User: An arginine stands out from a helix of UPF0382 membrane protein C1782.12c, with another arginine beside it and a proline one turn along. I have an antibody Fv aimed at that site.

Target sequence: MTIWNVAALTGLLSVGLGAYGSHGLQKRVQDPHLLKSWSTACTYLMFHSLATMAVSLHPVYGKSRWTGPLLITGSCLFSGTIYGLCLLPKGHSLRRILGPLTPIGGLVMLTGWATMLV

Starting Fv: VH: QVHLVQSGAEVKEPGSSVTVSCKASGGSFLLLIISWVRQAPGQGLEWMGGIDPLYGLATSAQRFQGRVTFTADESTTTVYMDLSSLRSDDTAVYYCARDLDVYPYYDFKLSFGALDSWGQGTLVTVSS VL: EIVMTQSPATLSLSSGERATLSCRASRSVYTNLAWYQQKPGQAPRLLIYDASERFTGFSARFAGSGSGTEFTLTISSLQSEDSAIYYCQQYYPESPPTFGQGTKVEIK

Here is the predicted structure of the unmutated complex.
Amino acid sequence: MTIWNVAALTGLLSVGLGAYGSHGLQKRVQDPHLLKSWSTACTYLMFHSLATMAVSLHPVYGKSRWTGPLLITGSCLFSGTIYGLCLLPKGHSLRRILGPLTPIGGLVMLTGWATMLV
Amino acid sequence: QVHLVQSGAEVKEPGSSVTVSCKASGGSFLLLIISWVRQAPGQGLEWMGGIDPLYGLATSAQRFQGRVTFTADESTTTVYMDLSSLRSDDTAVYYCARDLDVYPYYDFKLSFGALDSWGQGTLVTVSS
Amino acid sequence: EIVMTQSPATLSLSSGERATLSCRASRSVYTNLAWYQQKPGQAPRLLIYDASERFTGFSARFAGSGSGTEFTLTISSLQSEDSAIYYCQQYYPESPPTFGQGTKVEIK
């Protein structure tokens, strides 16, 4: 599966989960800060989907084994953990693992962007 | 089950410093977010701040900024509260407590929630 | 800073009566509110979180309700072991946690 197809999949997931956030999630989650976090997760996933597509077409960075995978892995980790934290009941033991992983996803995304500055 | 065991009672003179330790067991230390709450005799509860040992991130309540420091030692699974420039109104029982949950954060800002496991408390008396 | 105000300061009731404790926030904390029970000489115990979710180890006699700025803890049939001081606490993510001043519940 090419990096282009992975980026397309994450873009598709961002749209679908965004629609769920606008229509279905509110029946399950009443905390507006979690709803805001869900929206942030969708935004970051979409932007990094687009960034990875752009990287895949770049004459230098499209050949990098690091740039695209870091952008995608980081955004999936960042947004995926936020989605999990919004859907899991409070007190669930898995939330303690997902919480710390969110900023790690952010650092991985940051690193992916940084690889294009050297 | 997470268990928090604190250091023993202390009597201090005004202007000195105190360190209260809080040893955690029964869980993964780096996944614990620890708050510090104090209670003056006959008074209510006051949040002082907290720490995330995984990233070494600490936050203190504004009224204690400059006087309190929170640290963590992974090798001993212990968090510490250092309170300096002690006054007589710092006489209180100091509690460490674990955060029930983790709120999503993505900018390394530490959020604190409800506190589900509490240490036994440490009485710090500042003589006048 | 979000100020939490509890009422009444003291609630003296007979065994079996319904106790109603109020907690008010100076601005909306949505459902980010916890209740604690503290008996003399002991650390507080988490009783209710997220305004209405009962923590393990407490009977269904304890019920939390409310959202926004107004919150209520109800003890449906007061028993002698319920004599304690009860604190509310907000944990709105962008503010430092703050506690109410407490409501003392006594059995006559």

How does it sit?

Model: All structures and binding effects here are computed, not measured. Numbering runs sequentially along each chain, and the antibody's residues are marked heavy or light.

The arginine is target Arg96. Heavy CDR-H3 hydrogen-bonds to it through the backbone, forms a salt bridge with target Arg95, and reaches nonpolar target residues including Phe78, Leu85 and Pro103. CDR-H2 lies against target Pro100, while the light chain meets target Pro32, His33 and Lys90. Each round is compared with the parent, the best design so far.

User: What does heavy Tyr105Leu, in CDR-H3, do?

Model: Predicted affinity is essentially unchanged, so the parent stays. Leucine rests on target Pro103 just as tyrosine does, suggesting that this contact needs no aromatic ring. Elsewhere, light Tyr92 loses its packing against target His33.

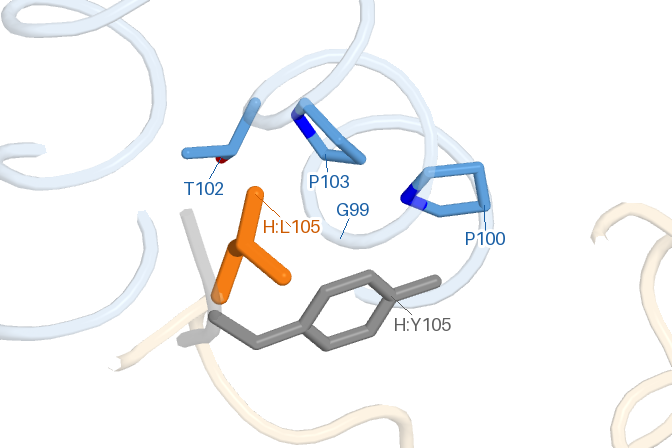
Heavy Tyr105Leu near target Pro100 and Pro103, with the old side chain gray, the new one orange and target residues blue. Dashes in these pictures mark polar contacts in a single prediction; the text follows the consensus of the predictions, so the two can differ.

User: And heavy Leu31Lys in CDR-H1 together with heavy Asp101Tyr in CDR-H3?

Model: The pair ranks lower and is dropped. In the parent, heavy Asp101 forms the salt bridge with target Arg95 and lies against target Lys90, while heavy Leu31 grazes target Arg96, Ile97 and Pro100. The variant has no reliable pose. Removing an acid and adding a base both seem ill suited to this positive patch, but their effects cannot be separated.

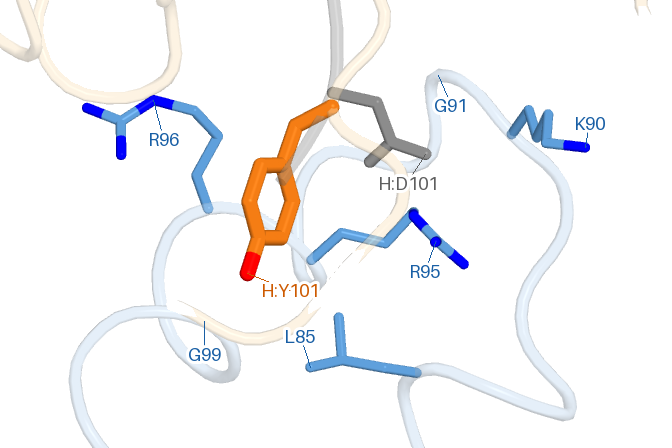
Heavy Asp101Tyr with target Lys90, Arg95 and Arg96.

User: What about light Asp50Lys, in CDR-L2?

Model: The substitution is predicted to destabilize the complex, and the parent stands. Light Asp50 forms a salt bridge with Lys90, in a target loop. The variant cannot be placed with confidence, but reversing the charge presumably turns that attraction into repulsion.

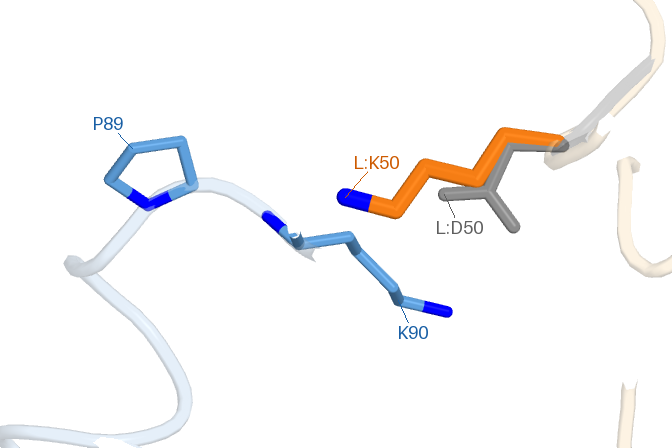
Light Asp50Lys near target Pro89 and Lys90, with the variant laid onto the parent's pose.

User: Next door is a framework residue. How does light Tyr49Val fare?

Model: It ranks about level with the parent and is not kept. Tyrosine leans on target Lys90, whereas the shorter valine makes no lasting target contact, and light Tyr92 again loses its packing on target His33. Beside this lysine, the acid's charge appears to matter more than the ring's cover.

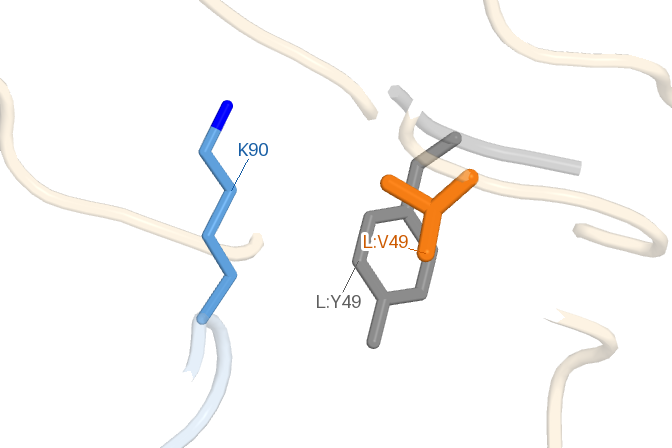
Light Tyr49Val beside target Lys90.

User: Suppose the only substitution is heavy Leu31Tyr.

Model: The model finds it about as likely to bind, so the parent remains. Tyrosine settles against target Pro100, which leucine only brushes. However, heavy Tyr103 loses packing on target Leu34, and heavy Pro104 on target Leu85. The gain and losses may cancel.

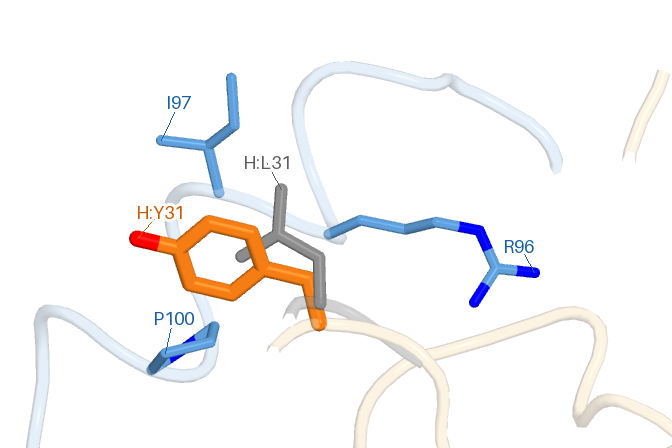
Heavy Leu31Tyr near target Arg96, Ile97 and Pro100.

User: What happens with heavy Tyr105Met?

Model: Predicted affinity increases, and this becomes the parent. Methionine lies on target Pro103, as both tyrosine and leucine do, so the contacts do not explain the gain. Its flexible, unbranched side chain may fit the helix surface better than either.

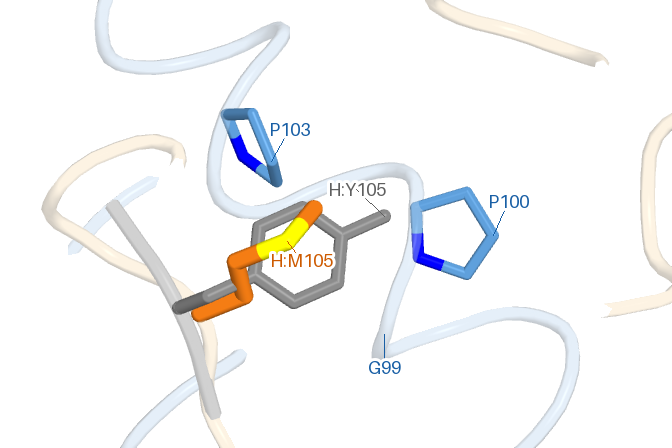
Heavy Tyr105Met with target Gly99, Pro100 and Pro103.

User: And its CDR-H3 neighbor, with heavy Pro104Glu?

Model: That ranks far lower and is discarded. Proline nestles against target Leu34, Ser37 and Leu85, and the glutamate variant has no dependable pose. In this parent, the loop may rely on proline's rigidity or have trouble accommodating a charge among the leucines.

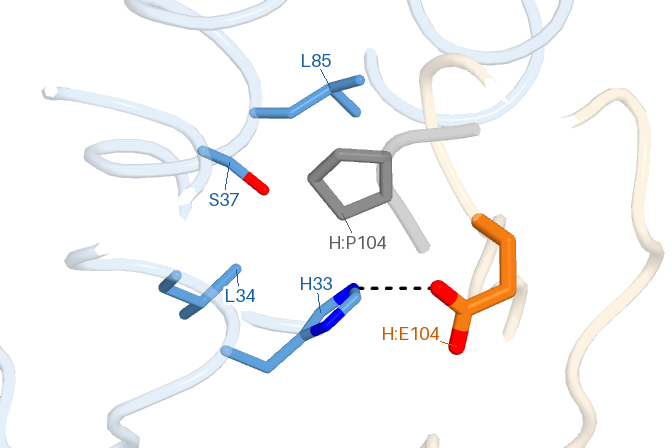
Heavy Pro104Glu among target His33, Leu34, Ser37 and Leu85.

User: How about heavy Leu100Tyr, in the same loop?

Model: It is computed to be unfavorable, so leucine stays. Heavy Leu100 hydrogen-bonds to target Arg96 through its backbone, which tyrosine could do in principle. With the variant's pose uncertain, one can only guess that the larger ring disturbs that geometry.

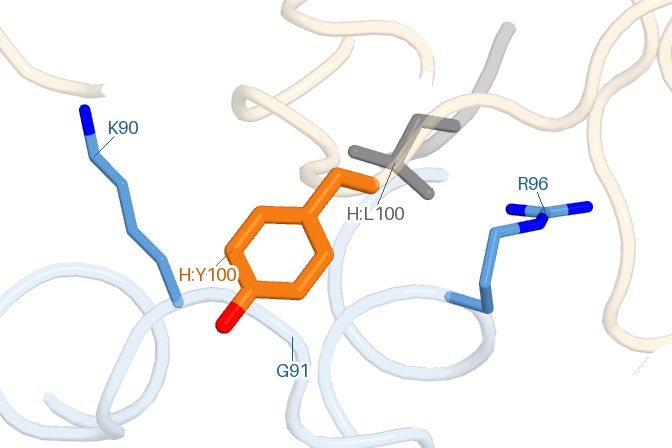
Heavy Leu100Tyr near target Lys90, Gly91 and Arg96.

User: What if heavy Leu31Asn is combined with heavy Tyr103Asp, in CDR-H3?

Model: Predicted affinity decreases sharply, and neither is carried forward. In this parent, heavy Leu31 touches target Pro100, while heavy Tyr103 hydrogen-bonds to target Asp31 and rests on target His33 and Leu34. No trustworthy pose emerges for the variant. The new aspartate could repel target Asp31, and asparagine offers less nonpolar surface, so either or both may be responsible.

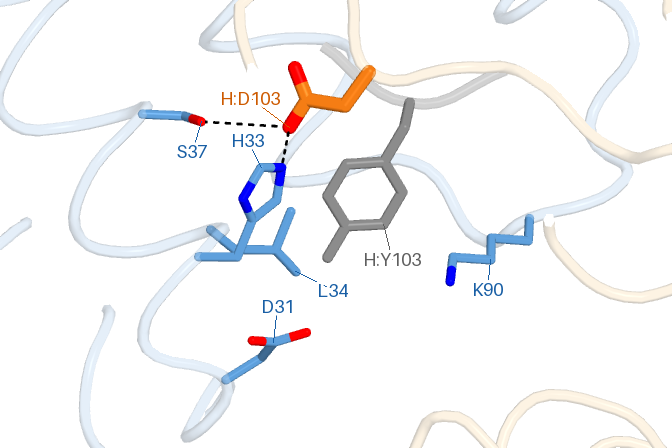
Heavy Tyr103Asp with target Asp31, His33 and Leu34.

User: Turning to CDR-H2, what does heavy Asp52Phe do?

Model: It is predicted to stabilize the complex and gives the next parent. Aspartate has no consistent target contact, whereas phenylalanine packs against target Pro100. Aromatic faces pair well with proline rings, which plausibly helps here.

The surroundings shift too. Heavy Met105 gains packing and a backbone-to-backbone hydrogen bond with target Gly99, and heavy Val102 meets target Arg96. Heavy Leu31 and Leu54 give up target Pro100, and heavy Tyr55 leaves target Pro103.

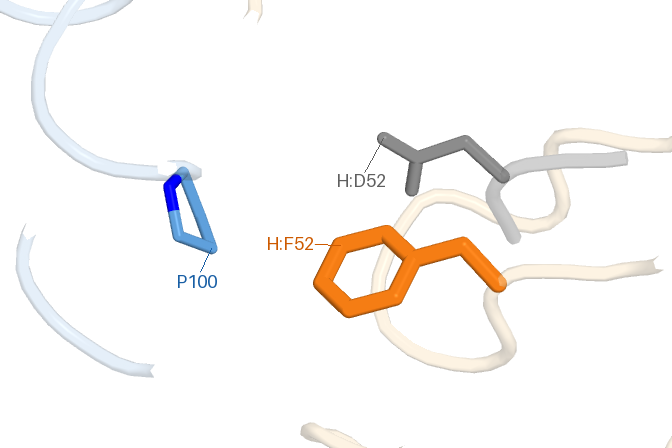
Heavy Asp52Phe beside target Pro100.

User: What about heavy Tyr106Asn, in CDR-H3?

Model: By the model, it is less likely to bind, so the parent holds. Both side chains hydrogen-bond to target Ser37, but tyrosine also covers target Phe78, Ile82 and Thr102, while asparagine lies against target Ser37 and Thr40. Heavy Met105 also loses its hold on target Gly99 and Pro100. A few contacts appear elsewhere, but apparently neither they nor the retained bond make up for the lost packing.

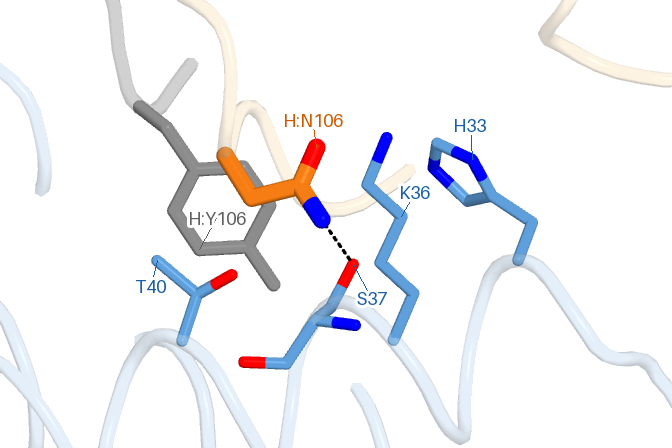
Heavy Tyr106Asn near target Lys36, Ser37 and Thr40, with the parent laid onto the variant's pose.

User: And heavy Val102Met, earlier in that loop?

Model: This ranks higher and takes over as parent. Valine reaches only target Arg96. Methionine stretches across target Arg95, Arg96 and Pro100, and its backbone hydrogen-bonds to target Arg95. Arginines have nonpolar stems beneath their charged tips, which probably suit a long, flexible partner. Meanwhile, heavy Tyr106 gains packing on target Ser37, and heavy Met105 loses its packing on target Gly99.

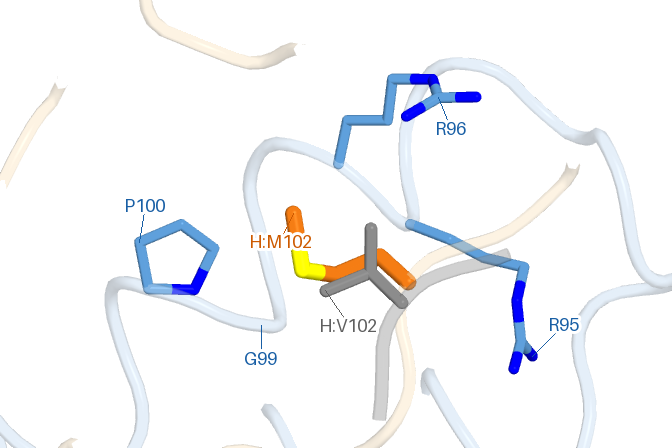
Heavy Val102Met with target Arg95, Arg96, Gly99 and Pro100.

User: What does heavy Pro104Glu do in this parent?

Model: This time it is computed to be roughly neutral, and it is not adopted. Glutamate trades proline's packing on target Leu34 and Leu85 for a hydrogen bond to target Ser37. Heavy Leu31 gains a backbone hydrogen bond to target Arg96, while heavy Tyr103 lets go of target Asp31 and Leu34, and light Tyr92 loses packing on target His33.

The parent has acquired heavy Phe52 and Met102 since the earlier attempt. Their added contacts may make the pose less dependent on proline.

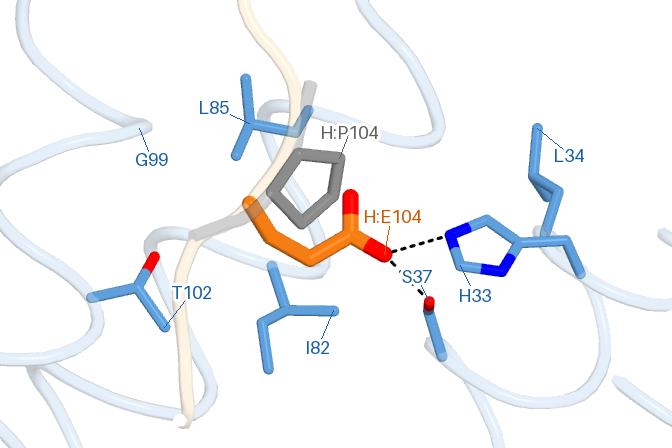
Heavy Pro104Glu near target Leu34, Ser37, Ile82 and Leu85.

User: How does heavy Tyr55Leu, in CDR-H2, compare?

Model: Predicted affinity decreases, so tyrosine is retained. It lies on target Pro100 and hydrogen-bonds to that residue's backbone. Leucine has no hydroxyl for such a bond and touches target Pro103 instead. Despite some new packing elsewhere, hydrogen bonds are also lost from heavy Asp99 to target Arg96 and from heavy Tyr106 to target Ser37. The tyrosine seems to help position the wider interface.

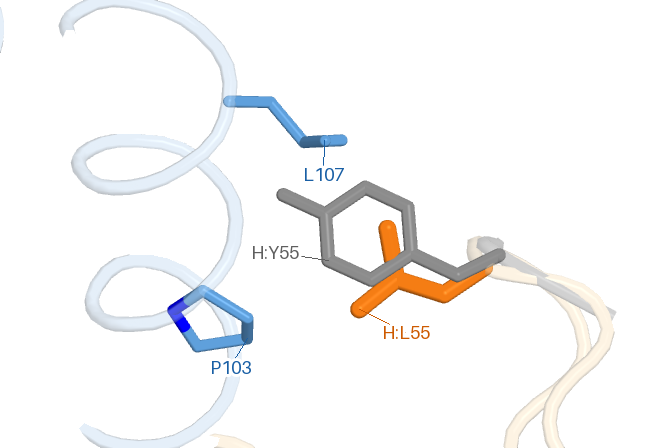
Heavy Tyr55Leu near target Pro103 and Leu107, with the parent laid onto the variant's pose.

User: And heavy Leu32Phe, in CDR-H1, along with heavy Tyr103Met?

Model: Together they are computed to be favorable, and both are kept. Heavy Phe32 only skims target Arg96, as leucine does. Heavy Met103 gives up tyrosine's hydrogen bond to target Asp31 and its packing on target His33 and Leu34, making just glancing contact with target Leu85, Arg95 and Gly99. Heavy Tyr106 also loses packing on target Ser37. These contacts do not account for the improvement, and neither substitution can be credited alone.

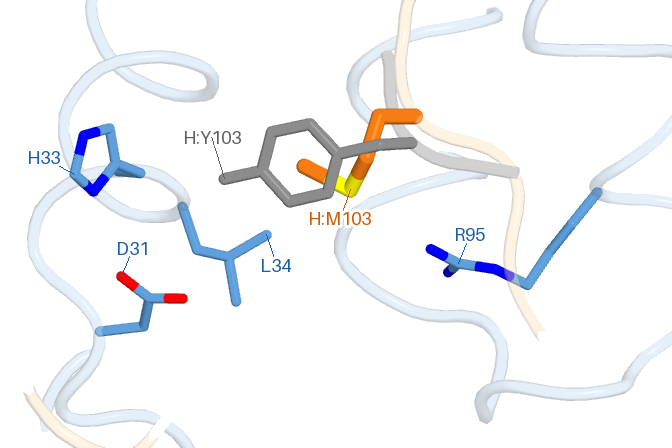
Heavy Tyr103Met with target Asp31, His33, Leu34 and Arg95.

User: Which design comes out best overall?

Model: The one carrying heavy Leu32Phe, Asp52Phe, Val102Met, Tyr103Met and Tyr105Met, with the light chain unchanged. It ranks far higher than the start, and its interface is predicted with confidence.

Final Fv: VH: QVHLVQSGAEVKEPGSSVTVSCKASGGSFLLFIISWVRQAPGQGLEWMGGIFPLYGLATSAQRFQGRVTFTADESTTTVYMDLSSLRSDDTAVYYCARDLDMMPMYDFKLSFGALDSWGQGTLVTVSS VL: EIVMTQSPATLSLSSGERATLSCRASRSVYTNLAWYQQKPGQAPRLLIYDASERFTGFSARFAGSGSGTEFTLTISSLQSEDSAIYYCQQYYPESPPTFGQGTKVEIK

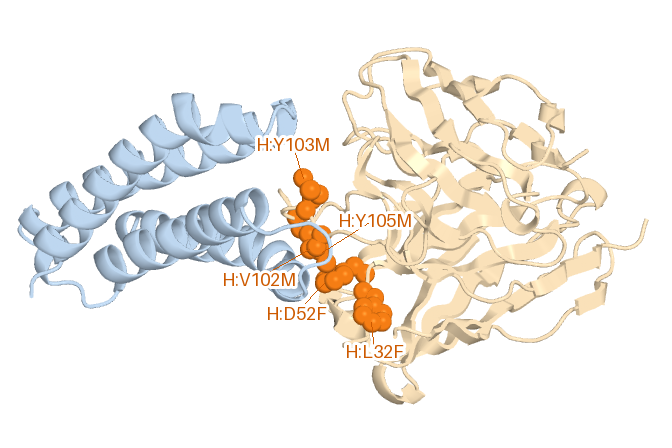
The whole final complex, with the target pale blue, the binder pale orange and side chains that differ from the start as orange spheres.

User: So what does this target want from a binder?

Model: The predictions favor acids facing target Lys90 and Arg95, as light Asp50 and heavy Asp101 provide, and backbone hydrogen bonds from heavy Asp99 and Leu100 to target Arg96.

Along the helix from target Arg95 to Pro103, they favor flexible methionines at heavy 102 and 105, with aromatic rings on target Pro100: heavy Phe52 for packing and heavy Tyr55 for packing plus a hydrogen bond. Heavy Tyr106 supplies a large ring for target Phe78 and Ile82 while bonding to target Ser37. Heavy Phe32 and Met103 are supported only as a pair.

They argue against a positive charge facing target Lys90, tyrosine at heavy 100, and losing the tyrosines at heavy 55 or 106. An acid near target Asp31 is suspect, though never tested alone. Proline is the safer choice at heavy 104, where glutamate is tolerated in one parent and heavily penalized in another.